The target, a DUF4406 domain-containing protein from Eubacteriales: MEKVFVCSPMKGDVEKNLKLAKFVARVLINSGYIPVVPHLYFPQFLDDNDQYERIKGIKMGVELMKECDRMWIIGTTITNGMEYEINEAKKAKVPAILYDEKLRQIDTATILLDDRLDADYRRIVKGLLFYRY

The starting design, a 76-residue minibinder: EEEEEEEEEEETEEERRRRQRRLNAFMDVVYELVQSGGDDEDTDRTARRVLRKMPNPPNLPFRREFVEELVRRIRS

In silico complex, binder last:
């Protein structure tokens, strides 16, 4: 059973972000995947308000991401935490799929034409290995 | 001569790609079902209709409260 790393917003509106991550995880489960969602997991044991502990959680999450078959990148805006995870996925060559917050795929062939995306999004996802299906 | 048993569970790359395509097609059907309701159909009625008409998911059936969350997100 394939493992899918969920790359979604962590900081900002914490309640909204947790609900989004849970929604994505449930869709993955119903579809026959194992969701790997470190930002739902590590805050049970680590204080996200402590910068050192937050960084530890992110780094441990990246180690789990390297064990995954795929990364799903969720949303049309990429946060600093997501950017770090995405850059690590590039180095590890973990294939990625782009989704909006409603789980509609963002077509990698037309990223430059999708006006929901800004220059930062396009810069950050450049160089990812995209999963071909 | 004892290695073959472990290989019987290994999925091909095409089977993995097909699973992804099935998920995308499933979501397209769900979106169409949500959008085919009238503008004044509330979330509860939409969720009941979608749950009744949606294709069966391949692994775990959806609960009604999850379908309500699906409807809310698609409409947001």

The site combined a helical stretch of the target, around Phe23 to Ser31, with strand and loop residues including Tyr33, Trp72, Tyr99 and Tyr133. The binder's second helix lay against these aromatic side chains, while its fourth helix and the preceding loop covered the helical stretch. All structures and binding effects described here were computed, not measured. Each variant was built on the best design so far, called the template.

## Variant 1: Position 31

Changing Tyr31 to His in the binder's second helix gave a variant that outperformed the starting design in silico. Histidine kept the hydrogen bond to the backbone of target Lys102 and the contact with Arg104, and also nestled against Lys102. The smaller ring may have fitted this loop better, although contacts shifted elsewhere too. His31 was carried forward.

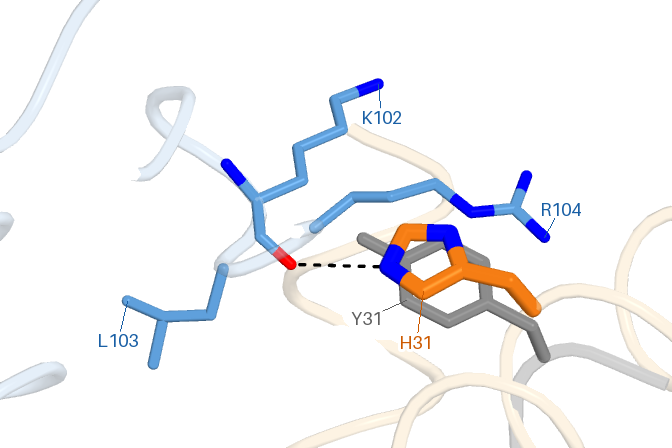
Tyr31 to His, with the old side chain in gray, the new one in orange, and target Lys102, Leu103 and Arg104 in blue. Only one of the repeated predictions is pictured each time, with dashes for its possible hydrogen bonds; the description keeps to bonds found in a majority of the models.

## Variant 2: Positions 62 and 73

Phe62 to Tyr in the binder's loop and Arg73 to His in its fourth helix together outperformed the template in silico. Tyr62 stayed against target Asn30 and added a hydrogen bond to Ser31. His73 left target Leu20, kept Phe23 and hydrogen-bonded to the backbone of Glu101. Either new bond could have helped, and both edits joined the template.

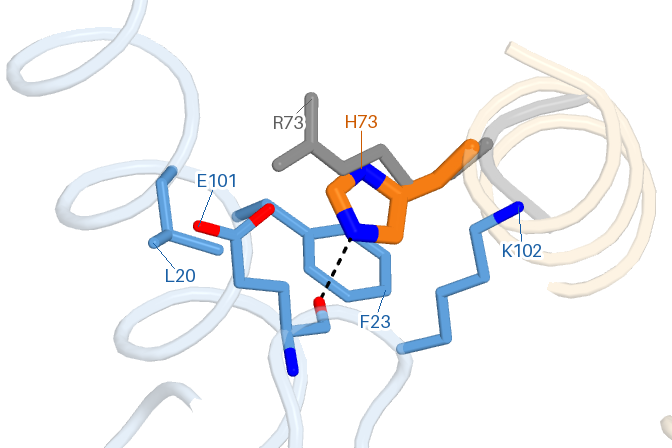
Arg73 to His, with target Leu20, Phe23, Glu101 and Lys102.

## Variant 3: Positions 13 and 64

With Glu13 to Leu and Arg64 to Leu, the binder roughly matched the template in silico. Leu13, in the second helix, could not keep glutamate's hydrogen bond to target Tyr131, suggesting that the bond mattered little. Binder position 64 had no lasting contact with the target in either form. Neither edit was kept.

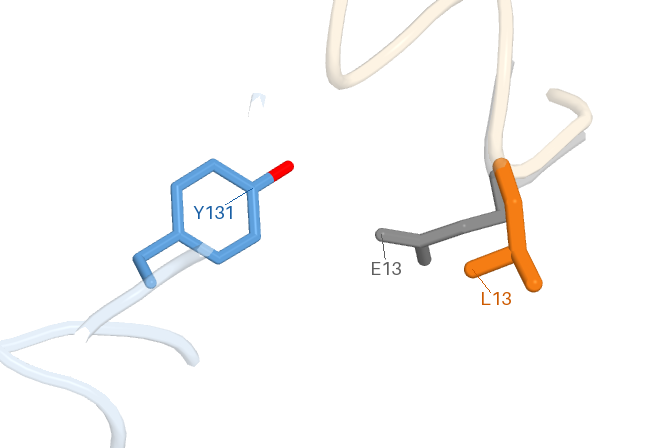
Glu13 to Leu, with target Tyr131.

## Variant 4: Positions 19 and 66

Pairing Arg19 to Gln with Phe66 to Met underperformed in silico, so the template stood. In the second helix, Gln19 traded a salt bridge with target Glu2 for a hydrogen bond to the backbone of Ser31. In the fourth, Met66 touched target Arg26, Val27 and Asn30, as phenylalanine had. The cost could have come from the lost charge, the lost ring or both.

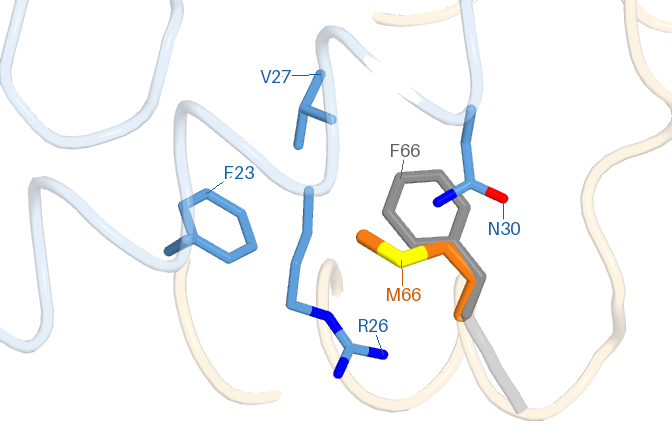
Phe66 to Met, with target Phe23, Arg26, Val27 and Asn30.

## Variant 5: Positions 13 and 66

Glu13 to Leu combined with Phe66 to Met underperformed in silico and was set aside. Leu13 again gave up target Tyr131, while Met66 now reached only Asn30, losing Arg26 and Val27. Since Leu13 had been tolerated in variant 3, the flexible methionine was the likelier cause.

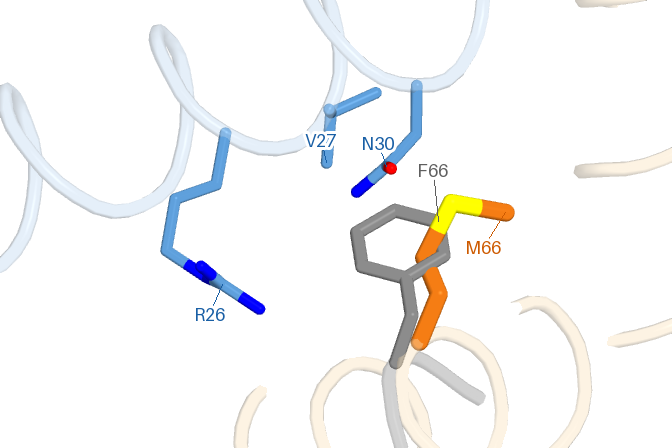
Phe66 to Met, with target Arg26, Val27 and Asn30.

## Variant 6: Position 20

Gln20 to Arg, in the binder's second helix, underperformed by a wide margin in silico. Glutamine had rested against target Ile97, Tyr131 and Tyr133, hydrogen-bonding to Tyr99 and, through its backbone, to Tyr33. Arginine gained a salt bridge with target Glu2 and a bond to Tyr131, but lost Tyr33, Ile97 and Tyr99 and brought its positive charge near Arg70. The new partners apparently could not replace glutamine's fit, and Gln20 stayed.

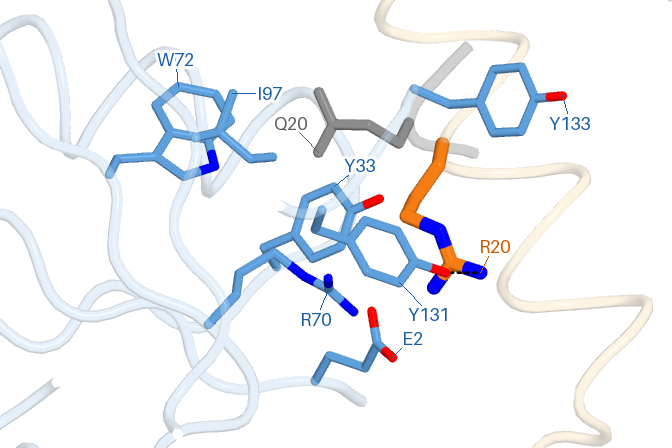
Gln20 to Arg, with target Glu2, Tyr33, Arg70, Ile97 and Tyr131.

## Variant 7: Positions 16 and 17

Two second-helix edits, Arg16 to Lys and Arg17 to Ile, left performance about level in silico. Lys16 still touched target Glu2, and Ile17 still leaned on Tyr133, which suggested that the latter contact needed no charge. The template kept both arginines.

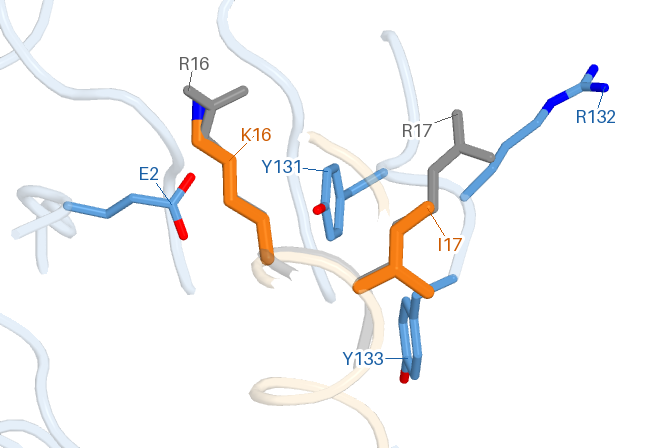
Arg16 to Lys and Arg17 to Ile, with target Glu2, Tyr131, Arg132 and Tyr133.

## Variant 8: Position 20

The Gln20 to Glu variant heavily underperformed in silico and was dropped. Glutamate formed a salt bridge with target Arg70 and a hydrogen bond to Tyr33, but sat near the negative Glu2 and lost Ile97 and Tyr99. This mirrored arginine: with target Glu2 and Arg70 both nearby, either charge met a repelling neighbor. A neutral amide, able to both donate and accept hydrogen bonds, seemed to suit this pocket.

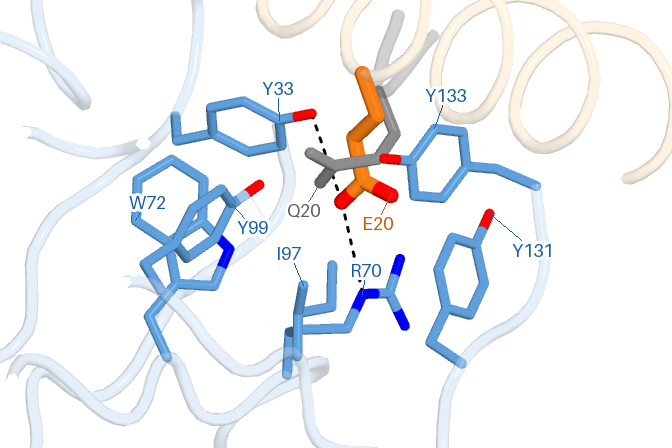
Gln20 to Glu, with target Tyr33, Arg70, Ile97 and Tyr99.

## Variant 9: Position 66

On its own, Phe66 to Leu underperformed the template in silico. Leucine held on to target Arg26 and Asn30 but no longer reached Val27. Taken with the methionine variants, this suggested that a broad aromatic ring covered the target helix better than an aliphatic chain. Phe66 remained.

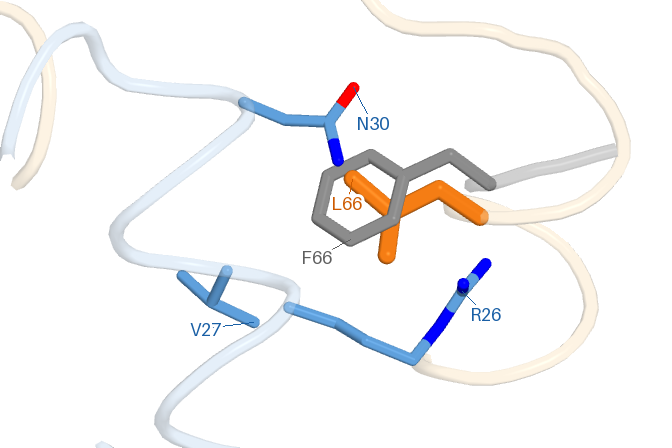
Phe66 to Leu, with target Arg26, Val27 and Asn30.

## Variant 10: Positions 11 and 23

Glu11 to Lys with Leu23 to Gln underperformed severely in silico, and neither was retained. The loop edit at binder position 11 removed a likely repulsion from target Glu2. In the second helix, Gln23 stayed beside target Trp72 and hydrogen-bonded to Ser31. Placing a polar amide where leucine had met an aromatic surface was the more plausible cause, though the edits were not tested separately.

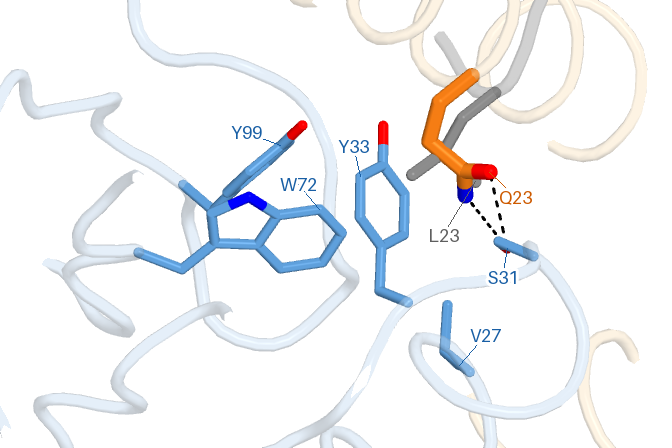
Leu23 to Gln, with target Val27, Ser31, Tyr33, Trp72 and Tyr99.

## Variant 11: Positions 27 and 62

A variant carrying Met27 to Lys and Tyr62 to Met greatly underperformed in silico and was discarded. Met27, in the second helix, had only grazed target Lys102 and Leu103, whereas lysine lay against Tyr99 and Leu103, perhaps partly burying its charge. Met62 kept target Asn30 but lost the hydrogen bond to Ser31. Either edit could have been responsible.

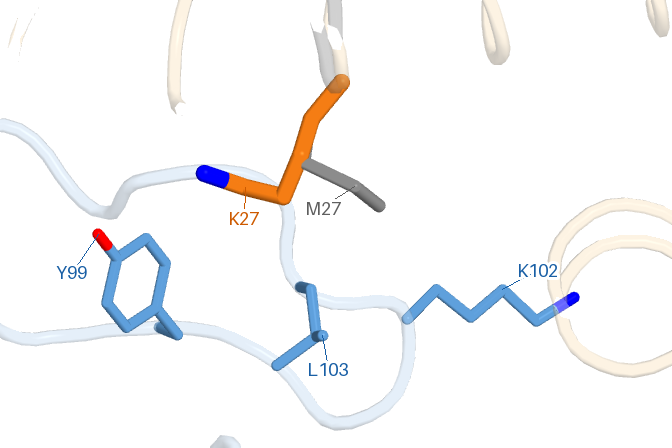
Met27 to Lys, with target Tyr99, Lys102 and Leu103.

## Variant 12: Positions 19 and 24

Arg19 to Trp and Asn24 to Tyr, both in the second helix, together underperformed in silico. Trp19 lost the salt bridge to target Glu2 and only brushed Ser31 and Tyr33. Tyr24 touched target Gln105 and Tyr133, but lacked asparagine's hydrogen bonds to them and to Tyr99. Bulk seemed a poor substitute for these polar links, and the template was unchanged.

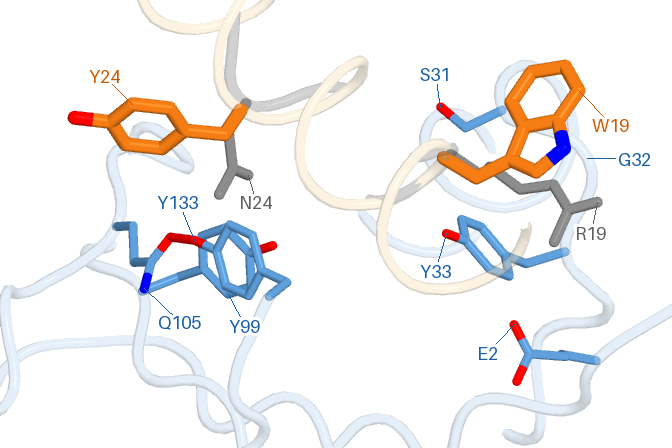
Arg19 to Trp and Asn24 to Tyr, with target Glu2, Tyr33, Tyr99, Gln105 and Tyr133.

## Variant 13: Position 13

Glu13 to Arg performed on a par with the template in silico and was not adopted. The hydrogen bond to target Tyr131 disappeared, and arginine found no stable partner. As a lone edit, it supported the earlier hint that this bond was dispensable.

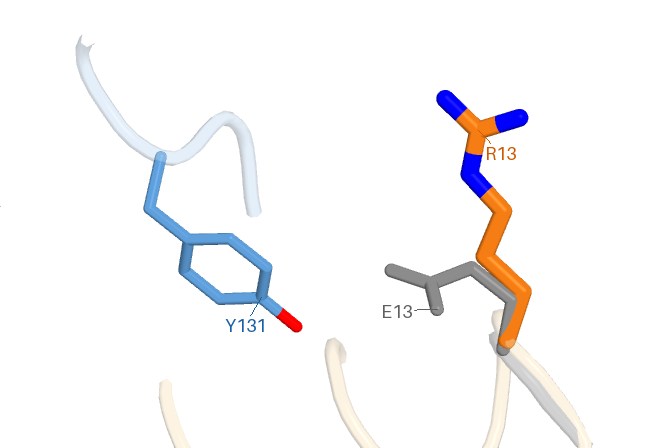
Glu13 to Arg, with target Tyr131.

## Variant 14: Positions 9 and 70

Glu9 to Thr in the first helix, together with Leu70 to Val in the fourth, outperformed in silico and became the new template. Binder position 9 had no persistent target contact before or after, and Val70 touched target Phe23 as leucine had, so these contacts did not explain the gain. Elsewhere, binder Leu23 picked up target Val27 and Tyr33, and binder Met27 settled against Leu103, perhaps reflecting a closer seating of the second helix.

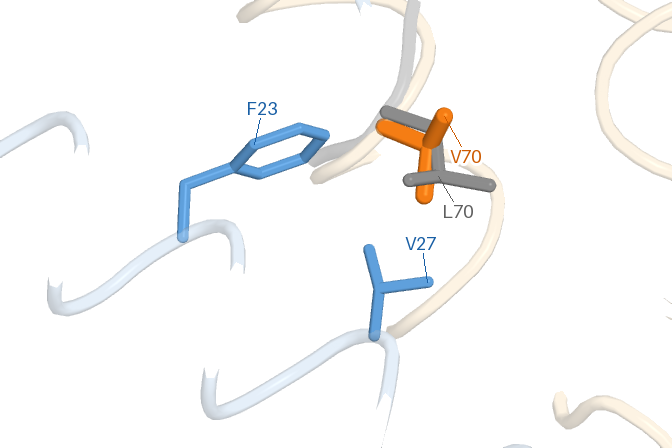
Leu70 to Val, with target Phe23 and Val27.

## Variant 15: Positions 20 and 31

Combining Gln20 to Arg with His31 to Tyr underperformed by a large margin in silico, leaving the template in place. The binder adopted a different pose, with Arg20 out of glutamine's pocket, touching target Gln105 and forming a salt bridge with Asp107. Tyr31 lost target Arg104 and the hydrogen bond to the backbone of Lys102. Both residues had also fared worse in earlier single-edit comparisons.

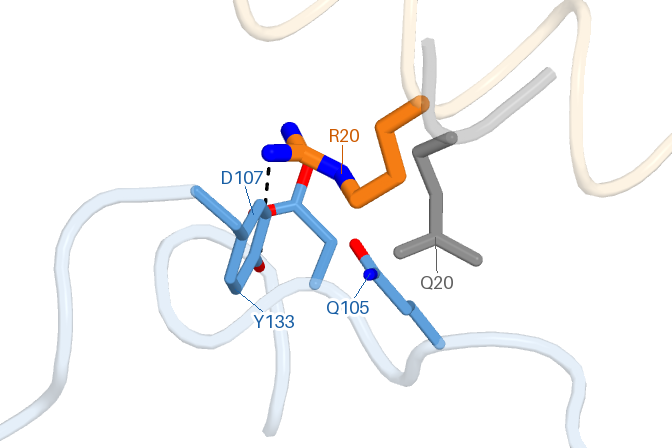
Gln20 to Arg, with the old binder overlaid on the new pose beside target Gln105, Asp107 and Tyr133.

## Variant 16: Positions 27 and 73

Met27 to Trp plus His73 to Lys strongly underperformed in silico and went no further. Trp27 reached target Phe23 and Val27 as well as Leu103, but binder Leu23 lost Val27 and Tyr33, and binder Gln20 lost its bond to Tyr33. Lys73 kept target Phe23 without bonding to Glu101. The large ring may have crowded its neighbors, though the loss of histidine could also have mattered.

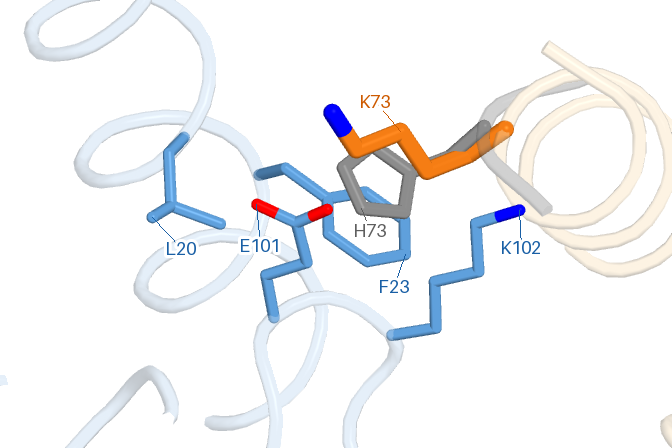
His73 to Lys, with target Leu20, Phe23, Glu101 and Lys102.

## Variant 17: Position 61

In the binder's loop, Pro61 to Gln made little difference in silico. Proline had made no sustained contact in the template, and glutamine merely skimmed target Asn30, Ser31 and Gly32, probably too lightly to matter. Pro61 was retained.

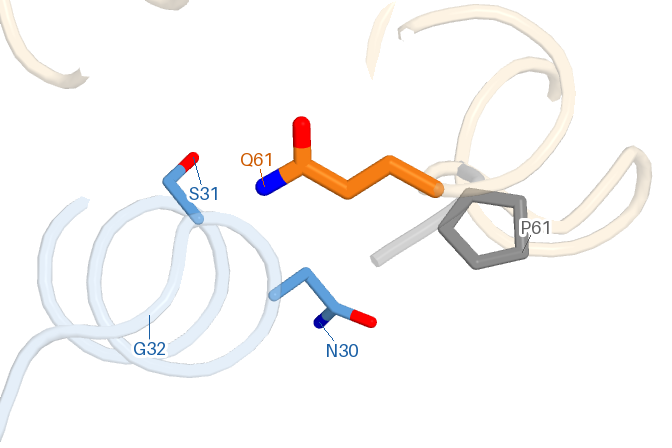
Pro61 to Gln, with target Asn30, Ser31 and Gly32.

## Variant 18: Positions 42 and 74

Asp42 to Ser and Ile74 to Val roughly tied with the template in silico and were not carried forward. Neither residue at binder loop position 42 engaged the target. Position 74, in the fourth helix, hydrogen-bonded to target Lys102 through its own backbone, which valine could do as well as isoleucine.

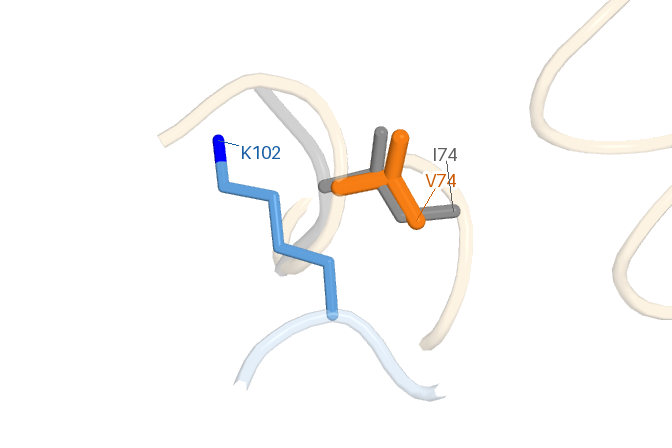
Ile74 to Val, with target Lys102.

## Variant 19: Position 69

Glu69 to Trp, in the fourth helix, came out about even in silico and was not kept. Tryptophan stayed against target Arg26 and exchanged the salt bridge there for contact with Phe23. Meanwhile, binder Val70 lost Phe23 and binder His73 lost its bond to Glu101, so gains and losses may have canceled.

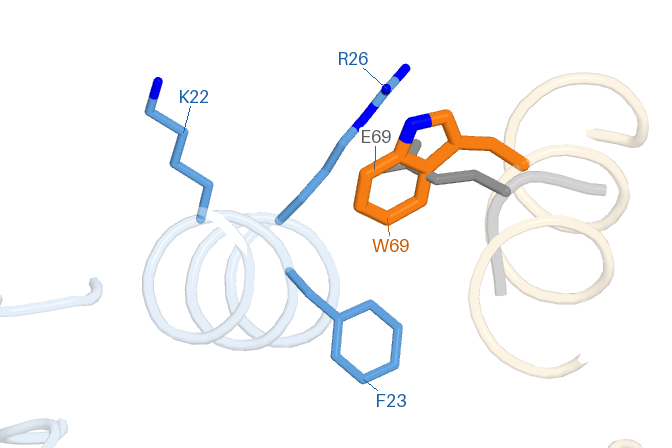
Glu69 to Trp, with target Lys22, Phe23 and Arg26.

## The final design

Variant 14 was the best overall and far outperformed the starting design in silico. It carried Glu9 to Thr, Tyr31 to His, Phe62 to Tyr, Leu70 to Val and Arg73 to His.

Its sequence: EEEEEEEETEETEEERRRRQRRLNAFMDVVHELVQSGGDDEDTDRTARRVLRKMPNPPNLPYRREFVEEVVRHIRS

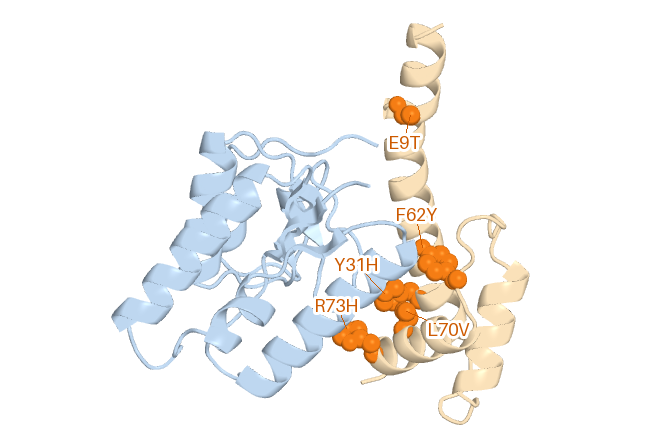
The final complex, with the target in pale blue, the binder in pale orange and the side chains that differ from the start as orange spheres.

Along the binder's second helix, the predictions favored a neutral Gln20 among the target's tyrosines and a compact His31 against target Lys102. Evidence from paired edits also pointed to a hydrophobic Leu23 beside target Trp72, a small hydrogen-bonding Asn24, an uncharged, moderately sized Met27, and a positive Arg19 facing target Glu2.

On the binder's other contact surface, they favored an aromatic Phe66 over the target helix. Tyr62 and His73, rings that also formed hydrogen bonds, were favored as a pair, and the small Val70 only in company with Thr9. Binder positions 13, 16, 17, 42, 61, 64, 69 and 74 tolerated the edits tried.

The predictions argued most clearly against a charge of either sign at binder position 20 and against losing the ring at 66. Less directly, they disfavored polar side chains at 23 or 27 and bulky rings at 19, 24 or 27. An extra salt bridge or a larger contact surface did not improve predicted binding when it came at the expense of the fit around binder Gln20 and Leu23.